Recognition of a bacterial hydrolase by a minibinder

An exposed strand edge beside a helix poses a double problem for a binding partner: the backbone offers hydrogen bonds of fixed geometry, while the surrounding side chains mix nonpolar surface with charge. Such a site occurs on bacterial 1,4-dihydroxy-2-naphthoyl-CoA hydrolase, the target of this 78-residue minibinder. All structures and binding effects described here are computed rather than measured.

Target sequence: MNDYTRTIRLSDTDAAGVVYFASLLSICHEAYEASLEASGIDLKSFFRDSEVVIPIVHAEIDFFRPLYSGDRIIITLTTLQLKDTEFEITYQVGLVAPQSSLIAKAKTRHVAINPQTRQRTPLSESLMQWLKSTENSE

Starting binder: GEIVFRYKAEKKFYRIDKKDGKLKEAAVIRLLIEKDKDGNVTARASFDINLNFFITLKEILDFMEKMKPEARLYALLQ

The two are predicted to dock like this:
């Protein structure tokens, strides 16, 4: 299981005191980066590569209950390789304490592209190993 | 339960395609907020990106911020 824990900060919330979609997507992206790094991927090389970029092309974010400043959350990340050039991440967001039902859910789809030719490019071996290590397993 | 309140919004973002100089749809963001008869509120946002325009994470986040928080606040806060 690949878990990321975090306390919701005041700066993550809007004028109503709750986390909005953009903040949750950003926090989920922190979990993604933490997972890559934990697998041995150097984040500087990964996100600053002049030969491969991996943009998000689709996202879905669902809130079932609000998140407030001070809430301590746990994000469970799972992945699915869709094609040689494409994968999906699913995030499950809950409270650490008290343990509760799913608070929010997110899903992002990512495509590897050569930025010079703008064509799809195969996922690297290290990224495919990460996908295997994080794929949905019971 | 039965849905007693539904708010939908959609916002499209356009960029000039350098191949022909024409404005093309580069991204779409959709919002759905629902409240059932028991008072349960759910909020969903989704977005799709046209790969030809190379939208960054920062731009995605900025687009989401433009999906007016007042509608979200109304549905979430009750």
């Amino acid at each position: 299981m690949n878990d990321y824990t975090r306390t919701i900060r005041l700066s993550d919330t809007d004028a109503a005191g709750v986390v909005y979609f953009a903040s949750l997507l950003s926090i989920c992206h922190e979990a993604y980066e933490a997972s890559l790094e934990a697998s041995g991927i150097d984040l500087k090389s990964f996100f600053r590569d002049s030969e491969v970029v991996i943009p998000i092309v689709h996202a879905e974010i669902d809130f079932f209950r609000p998140l407030y400043s001070g809430d301590r959350i746990i994000i469970t990340l799972t992945t699915l390789q869709l094609k040689d050039t494409e994968f999906e991440i699913t995030y499950q967001v809950g409270l650490v304490a008290p343990q509760s039902s799913l608070i929010a859910k997110a899903k992002t789809r990512h495509v590897a592209i050569n930025p010079q030719t703008r064509q799809r490019t195969p996922l690297s071996e290290s990224l495919m190993q990460w996908l295997k290590s994080t794929e949905n397993s019971e | 339960g039965e849905i007693v309140f539904r708010y939908k919004a959609e916002k499209k973002f356009y960029r000039i395609d350098k191949k022909d100089g024409k404005l093309k749809e580069a991204a779409v963001i959709r919002l759905l907020i629902e409240k059932d008869k028991d008072g349960n509120v759910t909020a969903r946002a989704s977005f799709d990106i046209n790969l030809n325009f190379f939208i960054t994470l920062k731009e995605i986040l900025d687009f989401m911020e433009k999906m007016k928080p007042e509608a979200r606040l109304y549905a979430l806060l009750q």

The binder's third strand pairs with the target's edge through backbone hydrogen bonds from Ala43, Ala45, Phe47 and Ile49, and its helix lies against the target helix that carries Phe21, Ala22, Leu25, Ser26 and His29. Each variant is compared with the parent sequence, meaning the best design up to that point.

The change Asn52→Gly is predicted to be neutral and is not kept. In the starting binder, this loop residue hydrogen bonds through its backbone to target Arg118. Glycine makes no steady contact, which suggests that this bond contributes little.

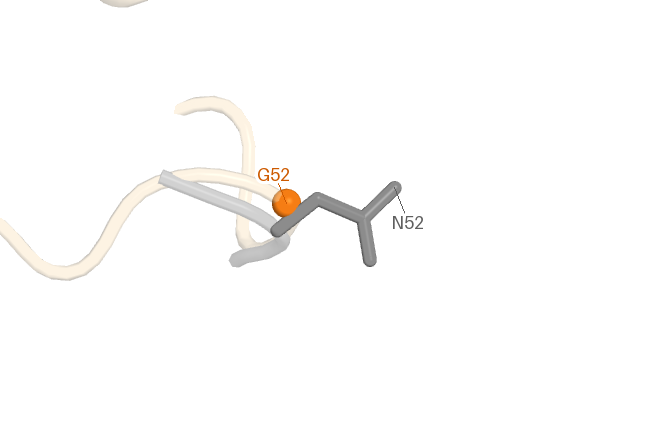
Asn52→Gly, with the old side chain gray and the new residue orange; target residues, blue in close-ups, are too distant to be drawn here. Only one of the repeated predictions is pictured each time, with dashes for its possible hydrogen bonds; the text follows the consensus of the predictions, so the two can differ.

With Leu73→Pro, computed binding goes down. Leucine has no persistent target contact, whereas proline touches target Tyr20 and Phe63. Proline, however, lacks the amide hydrogen that a helix needs, so distortion of the binder helix probably outweighs the added contact. Leucine stays.

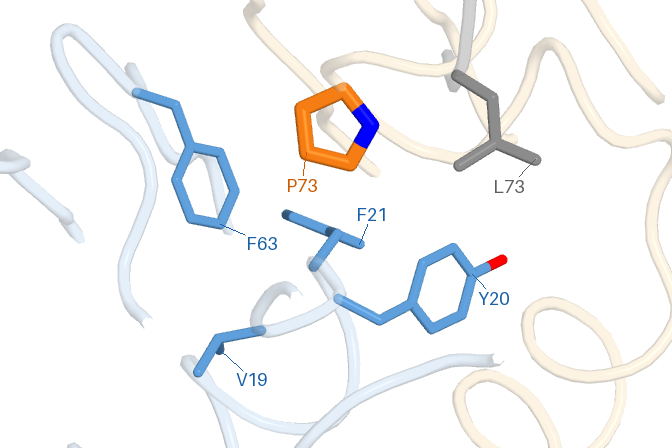
Leu73→Pro near target Tyr20 and Phe63, with the old binder superimposed on the new pose.

The variant combining Arg44→His and Leu57→Phe ranks higher and becomes the parent sequence. On the binder strand, histidine replaces a salt bridge to target Asp62 with a hydrogen bond and rests against both Glu60 and Asp62. On the binder helix, leucine reaches only target His29, while the larger phenylalanine spans Leu25, Ser26, His29 and Ile56. Fuller coverage of this partly nonpolar patch is a plausible benefit, but the effects of the two changes cannot be separated here.

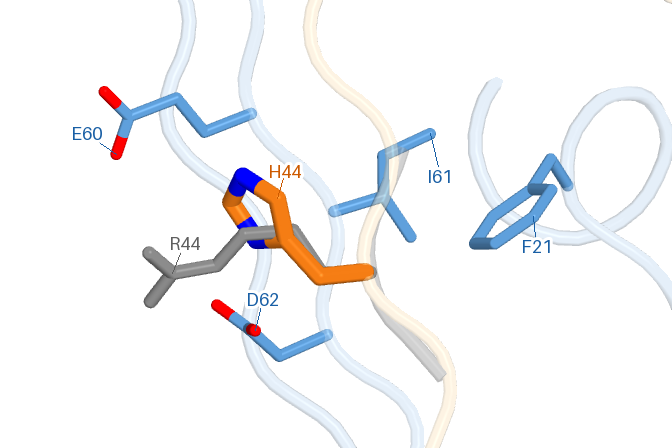
Arg44→His beside target Glu60, Ile61 and Asp62.

Asn52→Val leaves the ranking about where it was and is set aside. Valine only grazes target Arg118, and the backbone hydrogen bond is lost. As with glycine, the loop appears to have no particular need for asparagine.

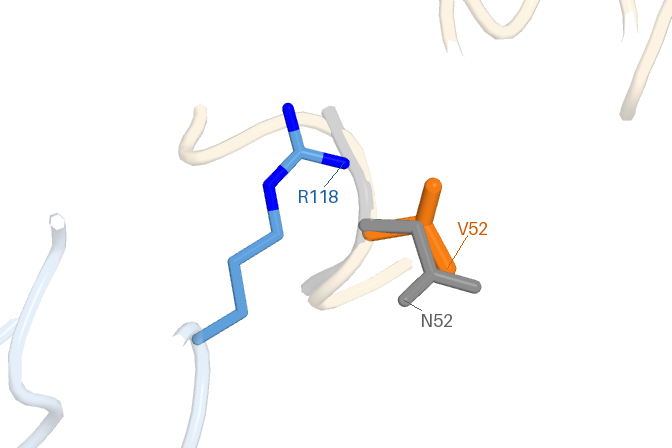
Asn52→Val and target Arg118.

Ile33→Leu, in the binder's second strand, is predicted to be harmless but brings no gain. Isoleucine just brushes target Tyr20 and leucine has no steady partner, so the exchange of isomers hardly involves the interface. The parent sequence is unchanged.

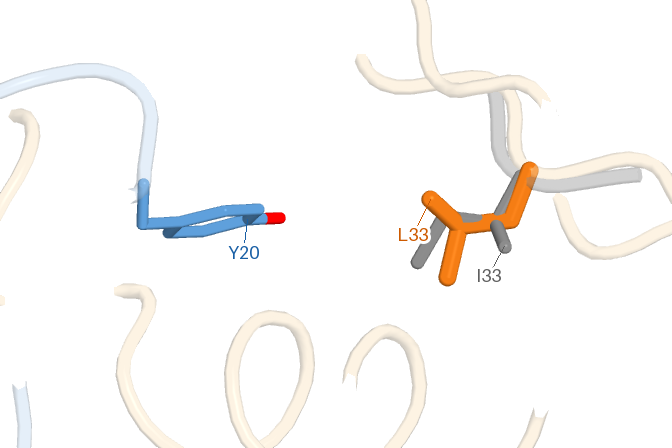
Ile33→Leu near target Tyr20.

When Phe54→Asp is introduced, computed binding goes up. In the parent sequence, the phenyl ring of this loop residue lies against target Arg118; aspartate forms a salt bridge with the same side chain. A carboxylate is probably a better match for the positive guanidinium group than an aromatic ring is. Asp54 is carried forward with His44 and Phe57.

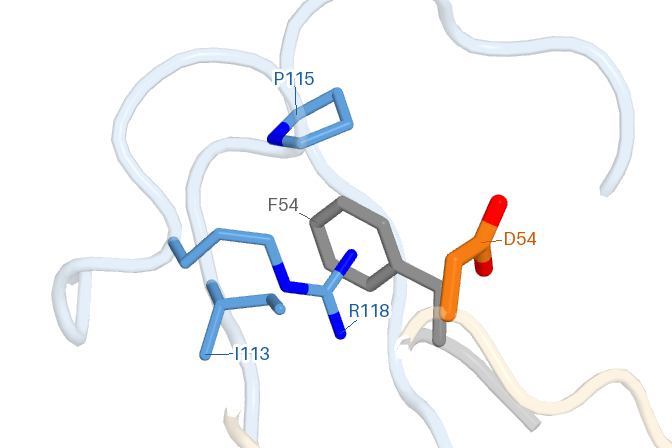
Phe54→Asp with target Ile113, Pro115 and Arg118.

The Phe57→Glu variant is inferior by the score and is dropped. Glutamate still touches target Ile56 and hydrogen bonds to its backbone, but gives up Leu25, Ser26 and His29. The new bond apparently cannot repay the loss of the ring and the cost of stripping water from a charge.

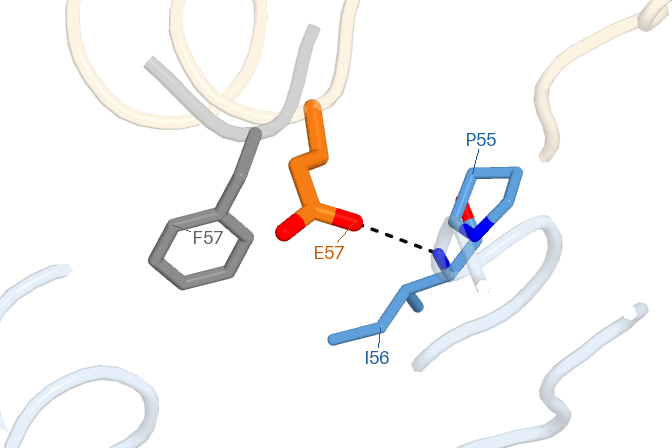
Phe57→Glu near target Pro55 and Ile56, with the old binder overlaid on the new pose.

Together, Leu51→Tyr and Ala71→Val are predicted to be deleterious, and neither is kept. Tyrosine preserves leucine's contacts with target Val57, Val111, Ile113 and Arg118 and adds a hydrogen bond to Arg120, while valine only skims target Tyr20. Elsewhere, binder His44, Phe47 and Phe57 lose touch with target Glu60, Leu25 and Ser26, respectively. Added bulk may shift the binder, though either change could be responsible.

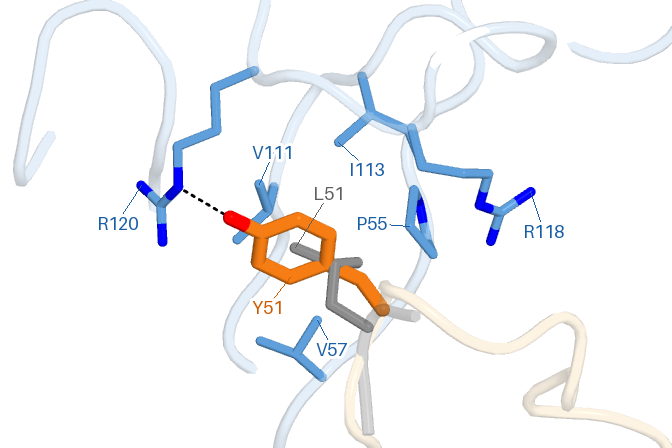
Leu51→Tyr among target Val57, Val111, Ile113 and Arg120.

The pair Ile49→Gly and Tyr74→Phe ranks about level with the parent sequence, which is retained. Glycine keeps the backbone pairing with target Val57 but loses the side-chain contact. Phenylalanine stays on target Phe63 and trades Val18 for Arg65 and Pro66. Both changes may be mild, or their effects may cancel.

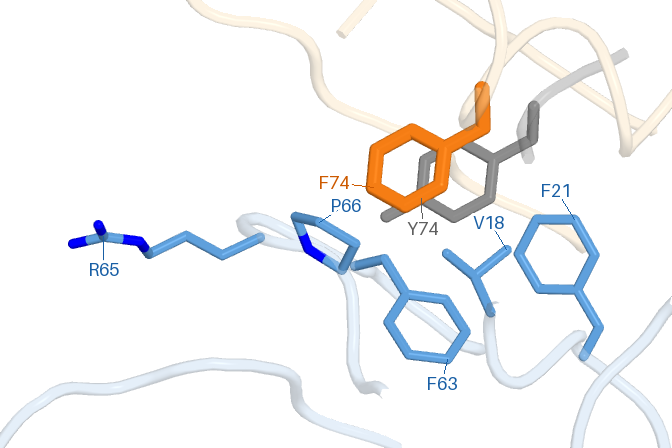
Tyr74→Phe with target Val18, Phe63, Arg65 and Pro66.

Gln78→Glu ranks lower and is discarded. The binder's terminal glutamine rests on target Pro66, whereas glutamate finds no lasting contact, and binder Tyr74 and Ala75 both leave target Val18. A charged side chain may prefer solvent and loosen this end of the helix, despite new contacts from binder Met64 and Lys68.

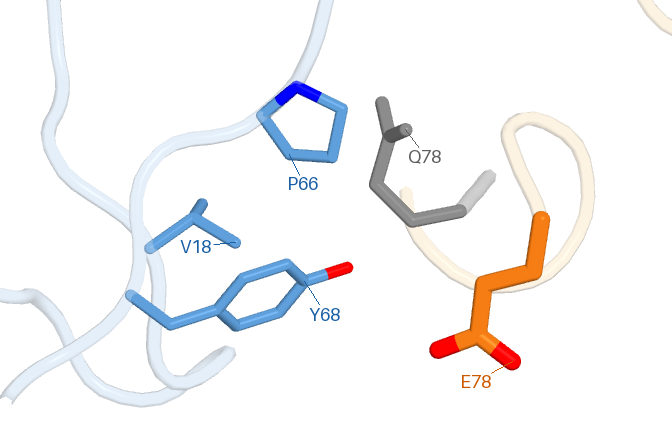
Gln78→Glu near target Val18, Pro66 and Tyr68.

Computed binding is essentially unmoved by Ala75→Tyr. Alanine sits against target Ala16 and Val18; tyrosine keeps Val18, reaches Pro66 and hydrogen bonds to the backbone of Val19. Losses elsewhere, including the contact of binder Tyr74 with target Val18, may offset these gains. Alanine remains.

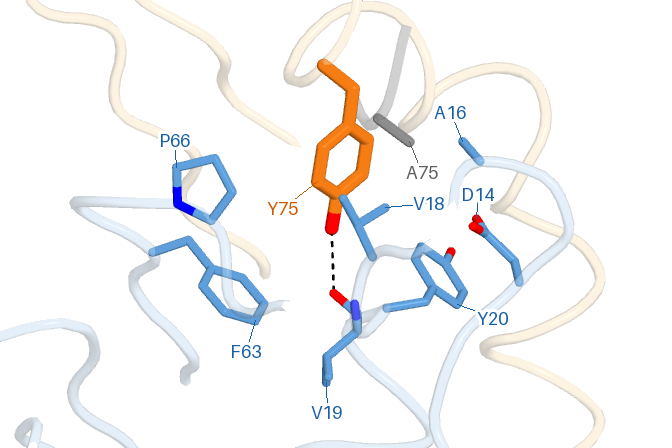
Ala75→Tyr with target Ala16, Val18, Val19 and Pro66.

Ala75→Leu is predicted to be neutral and is not adopted. Leucine also exchanges target Ala16 for Pro66 while keeping Val18, and binder Tyr74 again loses its contact with that valine. The position seems to accommodate larger residues without profiting from them.

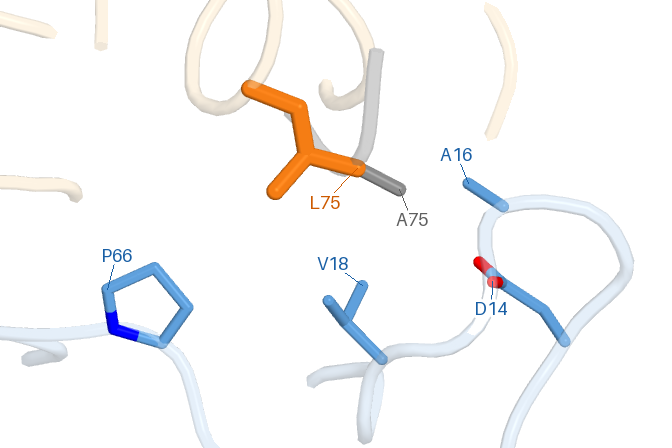
Ala75→Leu with target Ala16, Val18 and Pro66.

The variant carrying Phe47→Met and Gln78→Asn ranks alongside the parent sequence and does not replace it. Methionine loses the ring's contacts with target Leu25, Ile56 and Ala59, yet the backbone hydrogen bonds to His58 and Ala59 persist, hinting that strand pairing matters more here than the ring. Asparagine, a neutral amide like glutamine, stays on target Pro66.

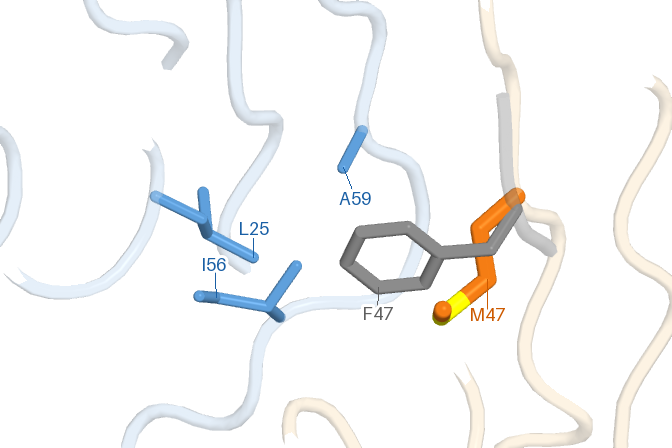
Phe47→Met beside target Leu25, Ile56 and Ala59.

Asp48→Met with Asp54→Leu is predicted to be harmful, so both aspartates stay. Methionine touches target His58 without the former hydrogen bond. Leucine lies against target Ile113, Pro115 and Arg118 but cannot form the salt bridge, and the backbone bonds to Arg118 from binder Leu51 and Phe53 give way to one from Asn52. Nonpolar contact seems a poor substitute for these polar interactions, although the share of each change is unknown.

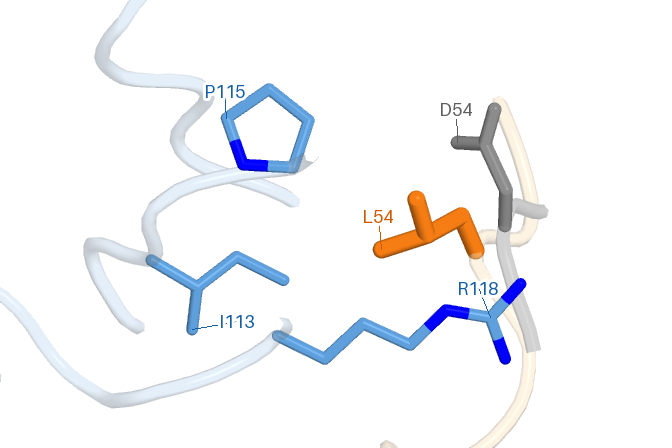
Asp54→Leu with target Ile113, Pro115 and Arg118.

Leu61→Met makes little difference to the ranking, and leucine is retained. Leucine covers Ala22, Leu25 and Ser26 of the target helix. Methionine gives up Ser26 but holds the two nonpolar partners, which appears to be sufficient.

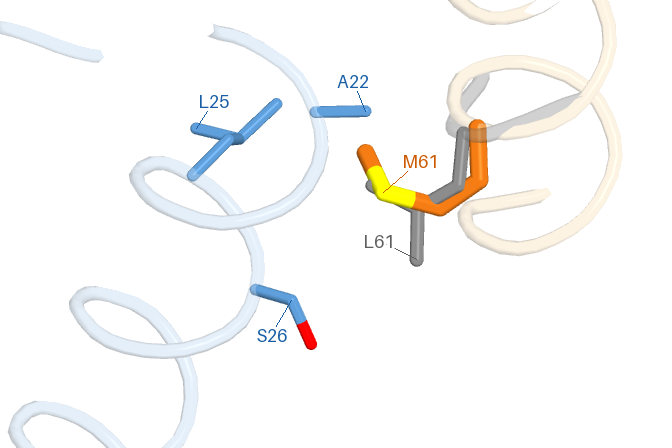
Leu61→Met facing target Ala22, Leu25 and Ser26.

With Ile60→Arg, computed binding goes down sharply, and the change is rejected. Both side chains touch target Ile56, but in the variant binder Phe57 loses target Leu25 and Ser26, and binder Leu61 loses target Ala22. A long, charged residue at this nonpolar spot probably disturbs the fit between the two helices.

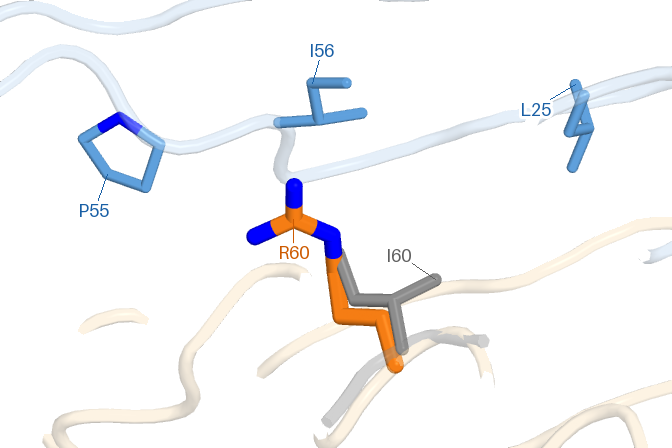
Ile60→Arg near target Leu25, Pro55 and Ile56.

The combination of His44→Tyr and Phe57→Gln is inferior by the score and is not carried forward. Tyrosine remains against target Glu60 and Asp62 but lacks the hydrogen bond to Asp62. Of the ring's target partners, glutamine retains only Ile56. This resembles the loss seen with glutamate at position 57, though a cost at position 44 cannot be excluded.

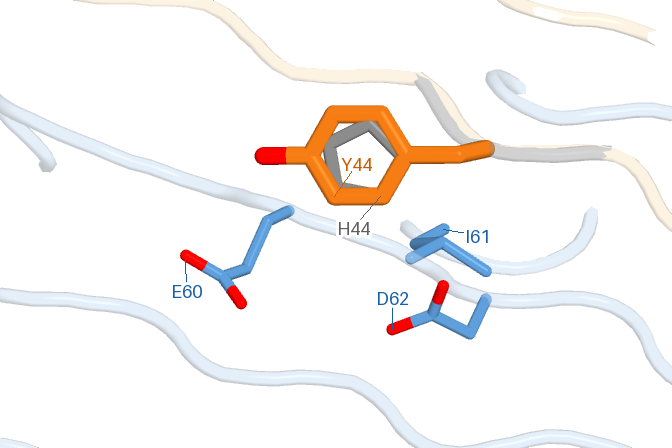
His44→Tyr beside target Glu60, Ile61 and Asp62.

The Leu61→Asn variant ranks far lower than the parent sequence. Asparagine hydrogen bonds to target Ser26 but abandons Ala22 and Leu25. The effect extends to the binder strand, where Ala45 loses target Phe21 and Phe47 loses target Leu25 and Ile56. Since methionine is tolerated, the requirement at position 61 is probably nonpolar bulk more than leucine's exact shape.

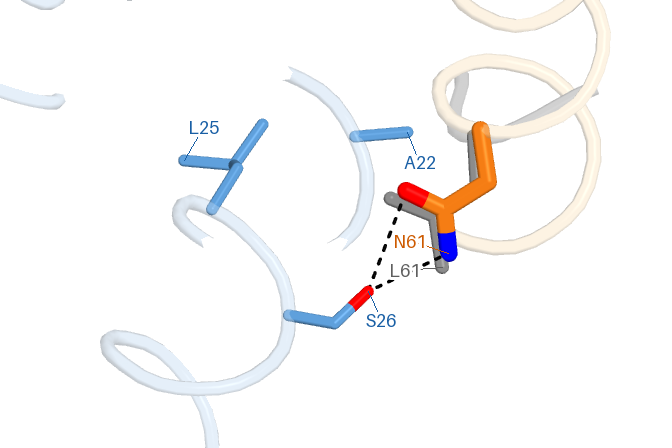
Leu61→Asn facing target Ala22, Leu25 and Ser26.

The best design overall carries Arg44→His, Phe54→Asp and Leu57→Phe. It ranks far higher than the starting binder, and its interface is predicted with confidence.

Final binder: GEIVFRYKAEKKFYRIDKKDGKLKEAAVIRLLIEKDKDGNVTAHASFDINLNFDITFKEILDFMEKMKPEARLYALLQ

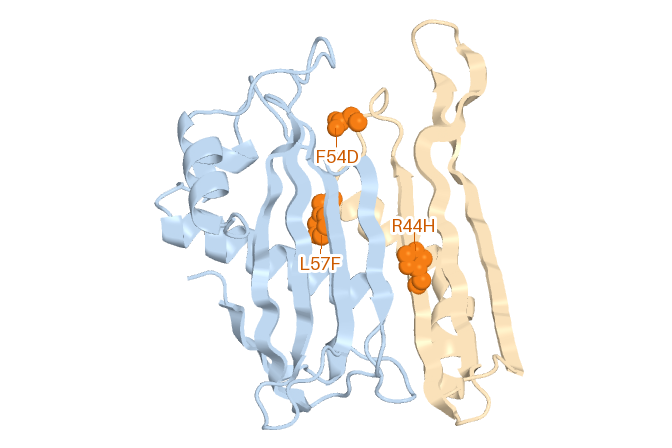
The final complex, with the target pale blue, the binder pale orange and the side chains that differ from the start as orange spheres.

The predictions favor a binder that pairs a strand with the target's edge from Val57 to Phe63 and sets a nonpolar helix face beside it. On that face they favor phenylalanine at binder position 57, spanning target Leu25, His29 and Ile56; isoleucine at 60, against target Ile56; and leucine or methionine at 61, over target Ala22 and Leu25. Around this core, the preferred arrangement has binder Asp54 opposite target Arg118. It also has binder His44 and Asp48 hydrogen bonding to target Asp62 and His58, and binder Leu51 against target Val57, Val111 and Ile113, although the evidence for these three comes only from paired changes.

Binder positions 33, 52 and 75 accept the replacements tried without predicted gain. The changes to avoid are proline within the helix, a negative side chain at position 78 and, above all, charged or polar residues at positions 57, 60 and 61, where even a new hydrogen bond does not appear to make up for lost nonpolar contact.